# Mutating a nanobody against very-short-patch mismatch repair endonuclease

The target is the G-T specific very-short-patch mismatch repair endonuclease of Enterobacterales.

Target sequence: MRISQEKRSHIMRSIHSKNTKPEIIVDGILSNLDINYMAHCHSLYGKPDFLCEVYKAAIFVNGCFWHGHQCHMFRTPDSTNKYWVSKLQKNSERDIRVVSILNNLCYKVIVVWECALIGKRKLDPLVLQDCLEEWLLAGNGNCEIDSKGLKAMVSSI

Starting nanobody, numbered sequentially along the chain: ELQLVESGGGLVQAGGSLTVSCAASGRISDLYYMGWSRQAPGKERELVAVILWDGSTDYADTVKGRFTISRDNAKNTLYLQMNSLKPEDTAMYYCAAFPFSDDGIRYWGQGTQVTVSG

Folding the sequences together gives this model.
């Protein structure tokens, strides 16, 4: 049994607050999974927002605007603004490099996008919890969670 | 449908200050982000300031330290305070808004002209 009815009710209560920061939503879900994890892991390359060492799992909670995630919430600024395009491109290149380095350290990586956590098309909190638990317990590759659910991370190649 | 109306533009001397405003016809607290873009004749449109739903901001290097973006959710108004103005800041200034759940729809105002002389 993946989760009890009491834990499901607790998860729903913990994420009903308006304007809850994305990281707090993910923290609430992880705390309900009855697993050991560390928040704000500053000692590991890339400084993942969460680390589950038993599963060698690094979790990033990324803002769609700042990380250039193409989704219903964000489009890259008009292409004629070289400064902003360059800034977002640099962030994307850093994100790719972080994943590669963490994979070389034998960590699997998941990115949970802001669009999955807030806004009109956010995932049902129980669906989000199921996606995270499935990846943590059974996943062996890098993944993303966005407003459309869990998917394999897209290679830059 | 969200309508955006800019105001507060005008003629100002180099080194001066000016605040431009953007009045929205709907609740700006429902928006993912808002921003100010500018376009001078014969130049590319430039996004100069952005403010996100969580209040975080960023600026283009050309205006950082001189311009301040802010909003008043109760008045549904976005502001751009422009200090230490230079002739190269002369442009039409446009307000833009991006909803959380919109299917890529972006809202723009008609713009307000800022002219910096000297």
């Amino acid at each position: 049994m993946r989760i009890s009815q009491e834990k499901r009710s607790h998860i729903m209560r913990s994420i009903h607050s308006k304007n809850t920061k994305p990281e707090i939503i993910v923290d609430g879900i992880l705390s309900n999974l009855d697993i050991n994890y560390m928040a704000h892991c500053h000692s590991l390359y890339g400084k993942p927002d969460f680390l589950c060492e038993v599963y060698k799992a690094a979790i990033f909670v990324n803002g769609c605007f700042w990380h250039g995630h193409q989704c219903h919430m964000f489009r890259t600024p008009d292409s004629t603004n070289k400064y902003w395009v360059s800034k977002l491109q640099k962030n994307s290149e850093r994100d790719i490099r972080v994943v590669s380095i963490l994979n070389n350290l034998c960590y699997k990586v998941i990115v949970v996008w802001e669009c999955a956590l807030i806004g009109k098309r956010k995932l049902d909190p129980l669906v989000l919890q199921d996606c995270l638990e499935e990846w943590l317990l059974a996943g062996n590759g890098n993944c993303e969670i966005d407003s459309k659910g869990l998917k394999a991370m897209v290679s830059s190649i | 449908e969200l309508q955006l109306v800019e105001s507060g533009g005008g003629l100002v001397q180099a080194g001066g200050s000016l605040t431009v405003s953007c009045a929205a016809s709907g609740r700006i607290s429902d928006l993912y982000y808002m921003g100010w873009s500018r376009q001078a004749p014969g130049k590319e449109r430039e996004l100069v300031a952005v403010i996100l739903w969580d209040g975080s901001t960023d600026y283009a290097d050309t205006v950082k330290g001189r311009f301040t973006i802010s909003r008043d959710n109760a008045k549904n108004t976005l502001y751009l305070q422009m200090n230490s103005l230079k002739p190269e800041d002369t442009a039409m200034y446009y307000c833009a808004a991006f909803p959380f759940s919109d299917d890529g729809i972006r809202y723009w105002g008609q713009g307000t002209q800022v002219t910096v002389s000297g």

Every structure and outcome here is a computed prediction, and none comes from measurement.

## The CDR loops around target Glu114 and Phe65

Problem 1. In the starting binder, our first reference, Trp53 of CDR2 rests against target Pro22 and Ile118 and hydrogen-bonds to Glu114. Ser101 of CDR3 grazes target His72 and Lys120. Is W53Y+S101D predicted to outperform the reference at binding?

Solution. Yes, it is, and it becomes the reference. Tyr53 keeps the hydrogen bond and packs against target Glu114 and Ile118. Asp101 lies against target Lys120 and Arg121, whose positive charges plausibly suit an acid. Binder Asp103 and Gly104 gain backbone bonds to target His72, while binder Asp61 loses its bond to target Tyr83. This mutant alone cannot assign the credit.

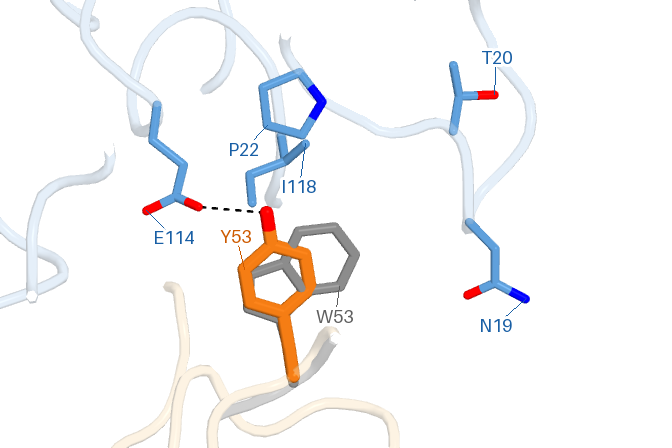
W53Y near target Pro22, Glu114 and Ile118, with the old side chain grey, the new one orange and target residues blue. Only one of the repeated predictions is pictured each time, with dashes for its possible hydrogen bonds; the text counts only contacts that most of the models share.

Problem 2. Tyr32 of CDR1 hydrogen-bonds to target Glu114 and the backbone of Cys64 and Phe65, and nestles against Phe65, Met73 and Glu114. Binder Tyr53 also bonds to that glutamate. Does Y32V+Y53L favour binding or disfavour it?

Solution. It strongly disfavours predicted binding, and no reliable complex emerges. Neither valine nor leucine has a hydroxyl to offer target Glu114, a likely cause.

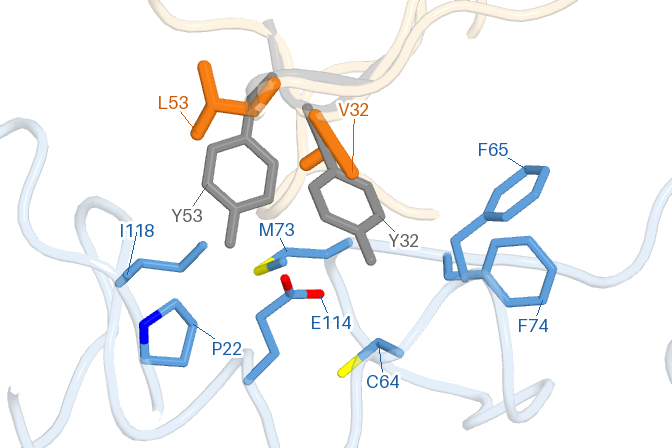
Y32V+Y53L overlaid on the reference pose, with target Cys64, Phe65, Met73, Glu114 and Ile118.

Problem 3. Binder Tyr53 touches target Glu114 and Ile118. What does Y53W do to affinity?

Solution. Nothing meaningful: predicted affinity holds steady, and the reference keeps Tyr53. Tryptophan again reaches target Pro22 and Ile118 and bonds to Glu114, so either hydrogen-donating aromatic seems to serve. This suggests that S101D supplied the earlier gain.

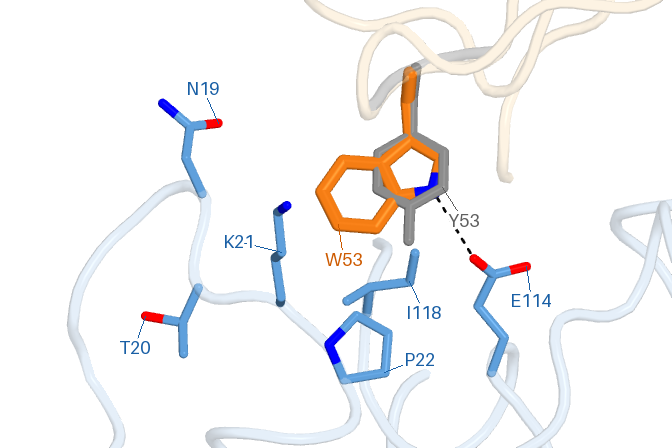
Y53W beside target Pro22, Glu114 and Ile118.

Problem 4. Tyr33 of CDR1 leans on target Phe65, while Arg106 of CDR3 only brushes target Pro77 and Asp78. True or false: Y33I+R106H would outperform the reference.

Solution. False: it is predicted to bind far worse, with no trustworthy placement on the target. Branched isoleucine may be a poor substitute for a flat ring against target Phe65, though R106H could contribute.

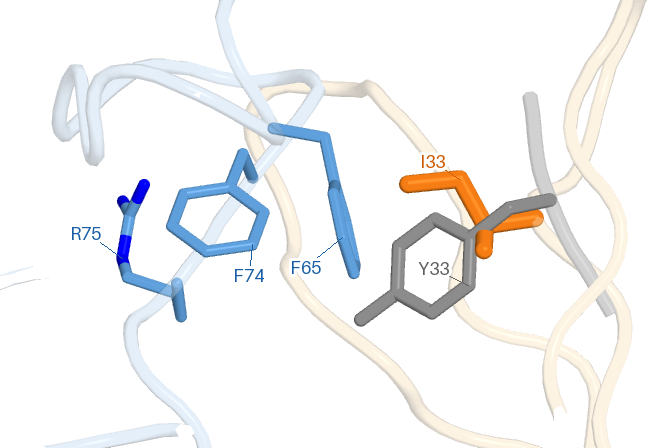
Y33I overlaid on the reference pose, with target Phe65, Phe74 and Arg75.

Problem 5. Val50 of CDR2 sits against target Phe65 and Trp84, and binder Arg106 skims target Pro77 and Asp78. Tag V50M+R106K as better, worse or a tie.

Solution. Worse, by prediction. Met50 additionally reaches target Trp66, and Lys106 remains peripheral. However, binder Tyr32 loses its bond to target Cys64, and binder Phe100 its bond to target His72. The longer methionine may nudge the interface apart, but its effect is not isolated.

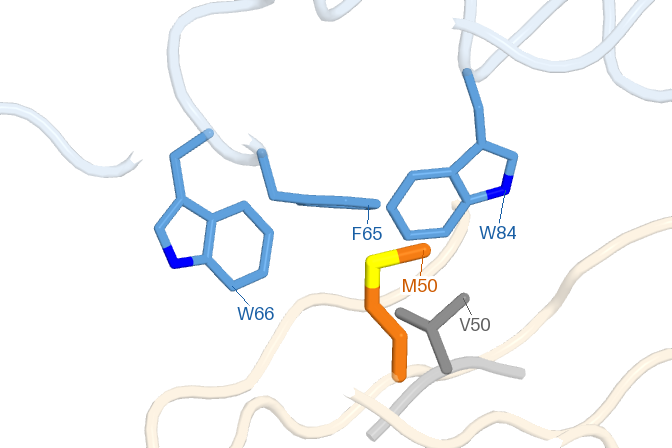
V50M among target Phe65, Trp66 and Trp84.

## CDR3 and CDR1 around target Met73

Problem 6. Phe100 of CDR3 covers target Met73, Ile118 and Gly119, and its backbone bonds to target His72. Is F100N predicted to strengthen or weaken binding?

Solution. It is predicted to weaken it. Asn100 retains only target Met73, and binder Asp103 and Gly104 lose their backbone bonds to target His72. A small polar amide probably cannot cover this greasy patch, and a new salt bridge from binder Asp101 to target Lys120 does not compensate.

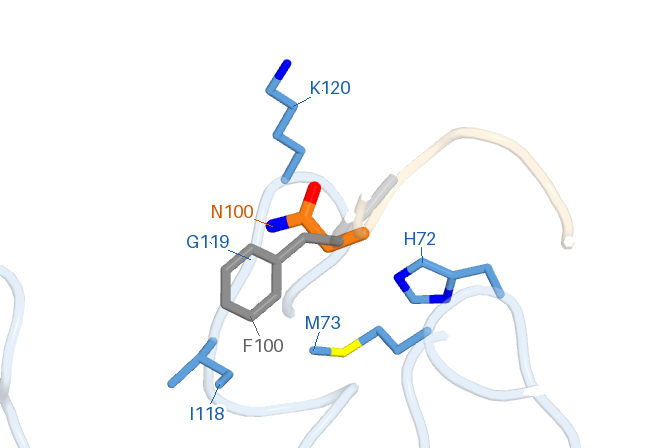
F100N with target His72, Met73, Ile118 and Gly119.

Problem 7. Binder Tyr32 and Phe100 both touch target Met73, the former also bonding to Glu114 and the latter reaching Ile118. Does Y32R+F100S outperform the reference at binding?

Solution. No, it is predicted to underperform badly, and its binding mode is uncertain. Arginine could in principle pair with target Glu114, but removing both rings probably sacrifices too much packing.

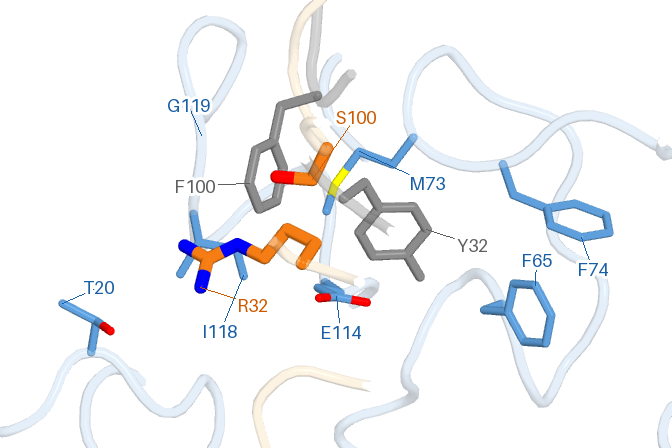
Y32R+F100S with target Phe65, Met73, Glu114 and Ile118.

Problem 8. Binder Tyr32 and Tyr33 both press against target Phe65. Does Y32G+Y33S favour binding or disfavour it?

Solution. It heavily disfavours modelled binding, leaving no dependable structure. Glycine and serine are presumably too small to replace the rings, and glycine may also loosen CDR1.

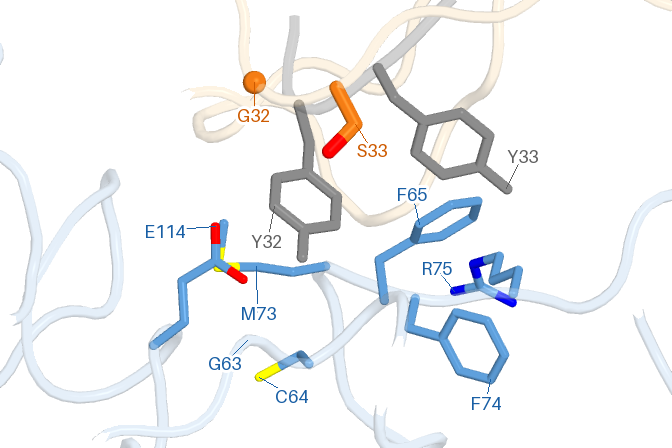
Y32G+Y33S with target Cys64, Phe65, Met73 and Glu114.

Problem 9. Binder Tyr32 hydrogen-bonds to both the target backbone and target Glu114. What does Y32D alone do to affinity?

Solution. It sharply lowers predicted affinity, and the binder cannot be placed reliably. Changing this position is therefore enough to disrupt the modelled interface. Aspartate lacks the ring and would probably bring negative charge near target Glu114.

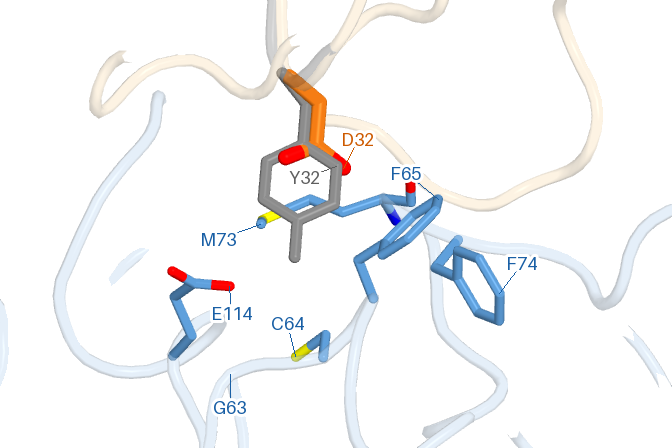
Y32D overlaid on the reference pose, with target Cys64, Phe65, Met73 and Glu114.

## The loops facing target Lys120, His72 and Arg75

Problem 10. Asp30 of CDR1 forms a salt bridge with target Lys18, and binder Asp101 adjoins target Lys120 and Arg121. True or false: D30E+D101Q would outperform the reference.

Solution. False: its computed binding is far worse. Glu30 makes no lasting contact, while Gln101 hydrogen-bonds to target Lys120. Binder Tyr32, Glu44 and Leu47 lose contacts with target Cys64, Thr80 and Asn81, respectively. Poorer charge pairing at either mutated site could be responsible.

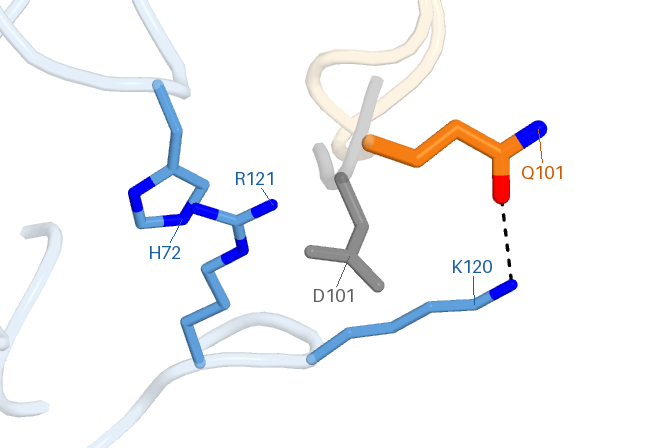
D101Q beside target His72, Lys120 and Arg121.

Problem 11. Phe98 of CDR3 has no consistent contact with the target. Tag F98K as better, worse or a tie.

Solution. Better in the prediction, so F98K joins the reference. Lys98 lies along target Met73 and hydrogen-bonds to the backbone of His72 and Met73. Its flexible chain apparently delivers an amine to backbone carbonyls, which phenylalanine cannot do. That seems to outweigh the lost bond between binder Asp103 and target His72.

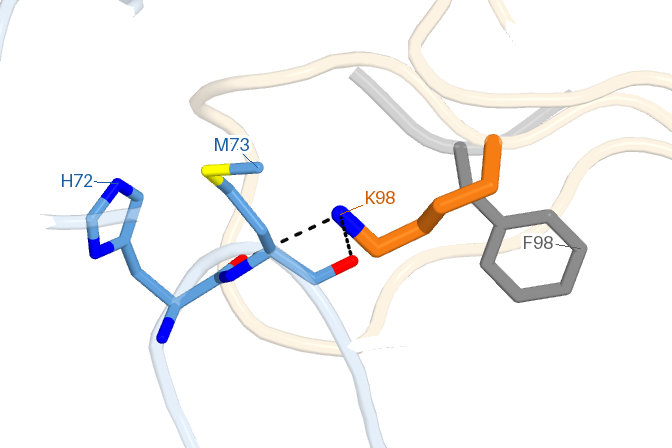
F98K beside target His72 and Met73.

Problem 12. Gly104 of CDR3 makes only glancing contact with target His72 and Arg75. Is G104Y predicted to strengthen or weaken binding?

Solution. It is predicted to weaken it. Tyr104 packs against and hydrogen-bonds to target Arg75, and binder Ser56 gains a bond to target Trp66, so the contacts do not explain the result. Perhaps the loop needs glycine's backbone freedom.

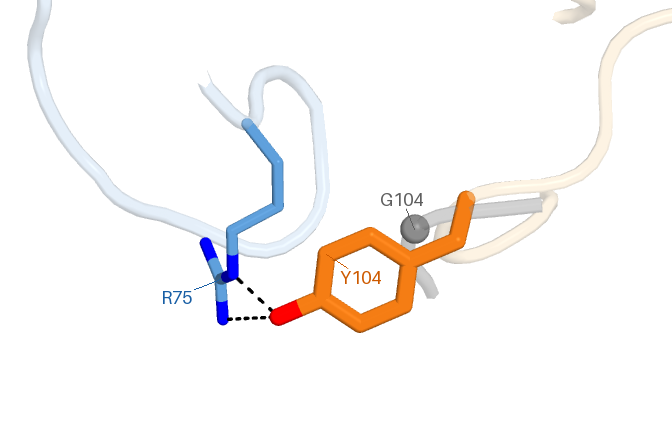
G104Y beside target Arg75.

## The loops around target Phe65, Trp66 and His72

Problem 13. Binder Tyr33 rests on target Phe65, and Asp102 of CDR3 just reaches target His72. Does Y33F+D102I outperform the reference at binding?

Solution. No, it is expected to underperform by a wide margin, and no convincing complex forms. The earlier contacts offer little explanation, since phenylalanine preserves the ring. Either the missing hydroxyl or the swap of a loop acid for a hydrophobic residue could matter.

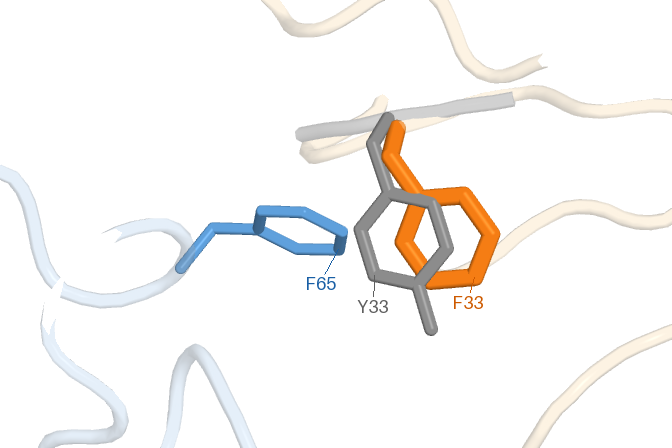
Y33F overlaid on the reference pose, with target Phe65.

Problem 14. Ser56 of CDR2 lightly touches target Trp66, while Ile105 of CDR3 has no stable target partner. Does S56R+I105P favour binding or disfavour it?

Solution. It favours predicted binding, and both mutations enter the reference. Arg56 lies against target Trp66, plausibly through the attraction between a cation and an aromatic ring. Pro105 has no stable partner either, but may stiffen CDR3. Binder Asp101 gains a bond to the backbone of target Arg121, while binder Lys98 loses its bond to target Met73. Either mutation, or both, may supply the benefit.

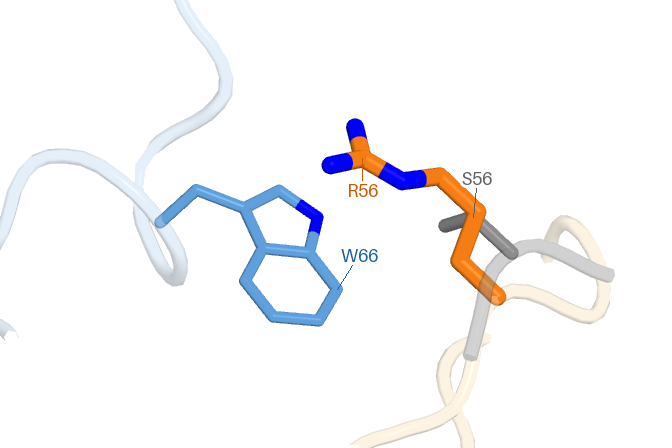
S56R beside target Trp66.

Problem 15. Ser29 of CDR1 makes no persistent target contact, whereas Leu52 of CDR2 fits against target Phe65 and Trp66. What does S29F+L52N do to affinity?

Solution. It greatly lowers computed affinity, with no reliable arrangement to inspect. Polar asparagine probably suits those rings less well than leucine, although a bulky Phe29 might also distort CDR1.

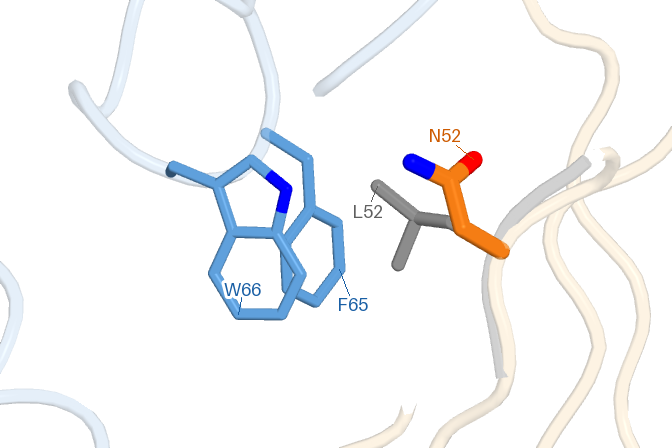
L52N overlaid on the reference pose, with target Phe65 and Trp66.

Problem 16. Binder Tyr32 bonds to target Cys64, Phe65 and Glu114, and binder Tyr33 shares the packing against Phe65. True or false: Y32H+Y33R would outperform the reference.

Solution. False: it is predicted to fall far short. His32 keeps target Met73 and the Glu114 bond but loses the backbone bonds and Phe65 packing. Arg33 touches target Phe65 and bonds to the Met73 backbone, while binder Lys98 loses its hold on target His72 and Met73. Histidine may be too short, and arginine may displace the like-charged lysine.

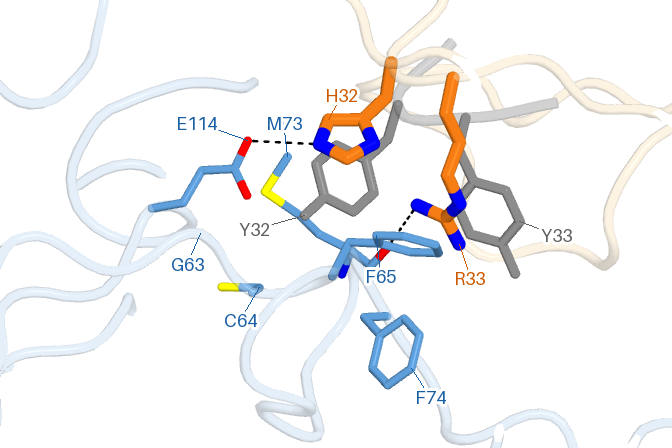
Y32H+Y33R with target Cys64, Phe65, Met73 and Glu114.

Problem 17. Binder Tyr32 bonds to target Glu114 and nearby backbone, binder Lys98 bonds to the backbone of target His72, and both touch target Met73. Tag Y32F+K98L as better, worse or a tie.

Solution. Far worse, as modelled, and without a credible docked structure. Both replacements could still pack, but neither side chain can hydrogen-bond. The hydroxyl, the amine or both therefore seem important.

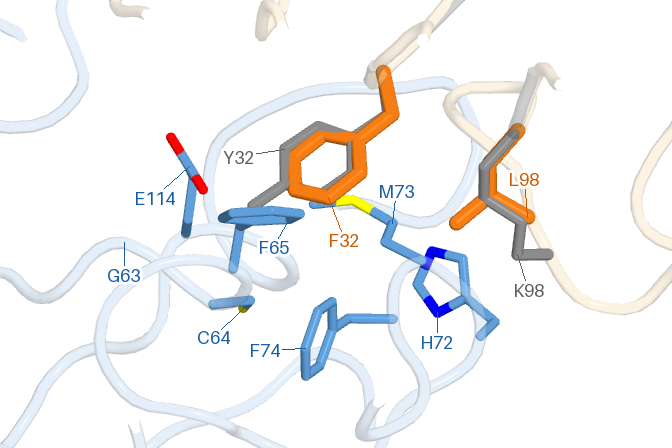
Y32F+K98L overlaid on the reference pose, with target Phe65, His72, Met73 and Glu114.

Problem 18. Binder Arg56 rests on target Trp66, and binder Lys98 engages target His72 and Met73. Is R56S+K98F predicted to strengthen or weaken binding?

Solution. It is predicted to weaken it greatly. Ser56 scarcely reaches target Trp66, and Phe98 finds no steady partner. Binder Tyr32 and Phe100 also lose their bonds to target Cys64 and His72, respectively. This fits the benefit of F98K alone, but leaves the separate contribution of Arg56 unresolved.

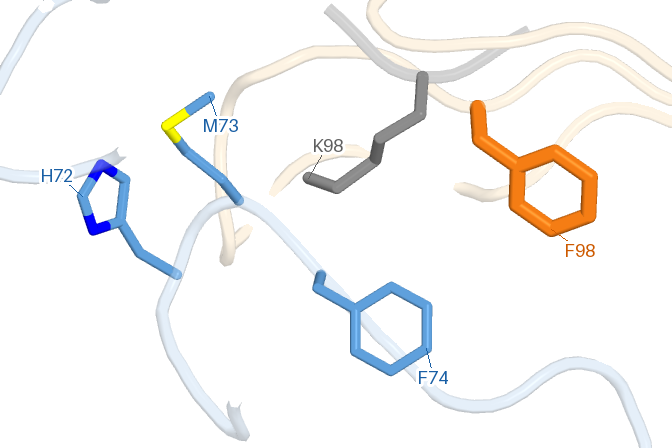
K98F beside target His72, Met73 and Phe74.

## The whole interface

The best design carries W53Y+S56R+F98K+S101D+I105P. It is predicted to bind far better than the start, with a confidently modelled interface.

Final sequence: ELQLVESGGGLVQAGGSLTVSCAASGRISDLYYMGWSRQAPGKERELVAVILYDGRTDYADTVKGRFTISRDNAKNTLYLQMNSLKPEDTAMYYCAAKPFDDDGPRYWGQGTQVTVSG

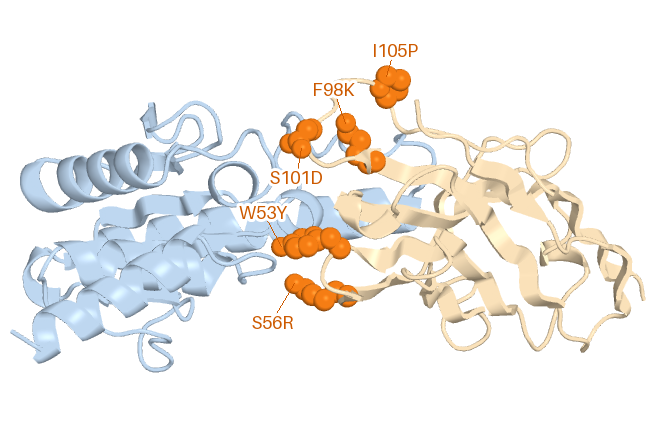
The final complex, with the target pale blue, the binder pale orange and side chains that differ from the start as orange spheres.

The predictions favour tyrosine at binder position 32, where a ring packs against target Phe65 and Met73 and a hydroxyl can bond to Glu114 and the backbone. They also favour phenylalanine at 100 over target Met73 and Ile118, and either tyrosine or tryptophan at 53. Binder Tyr33, Val50 and Leu52 cover the target's aromatic patch of Phe65, Trp66 and Trp84 and seem worth keeping, although none is tested alone.

Around this core, the predictions favour lysine at binder position 98 to reach the target backbone, and probably aspartate at 101 beside target Lys120 and Arg121. Binder Arg56, against target Trp66, and Pro105 are supported as a pair.

The predictions argue against replacing the core rings with small or charged residues, or stripping the hydrogen-bonding groups from binder positions 32 and 98 together. They also discourage added bulk at 104 and possibly 50, where new contacts come with weaker predicted binding.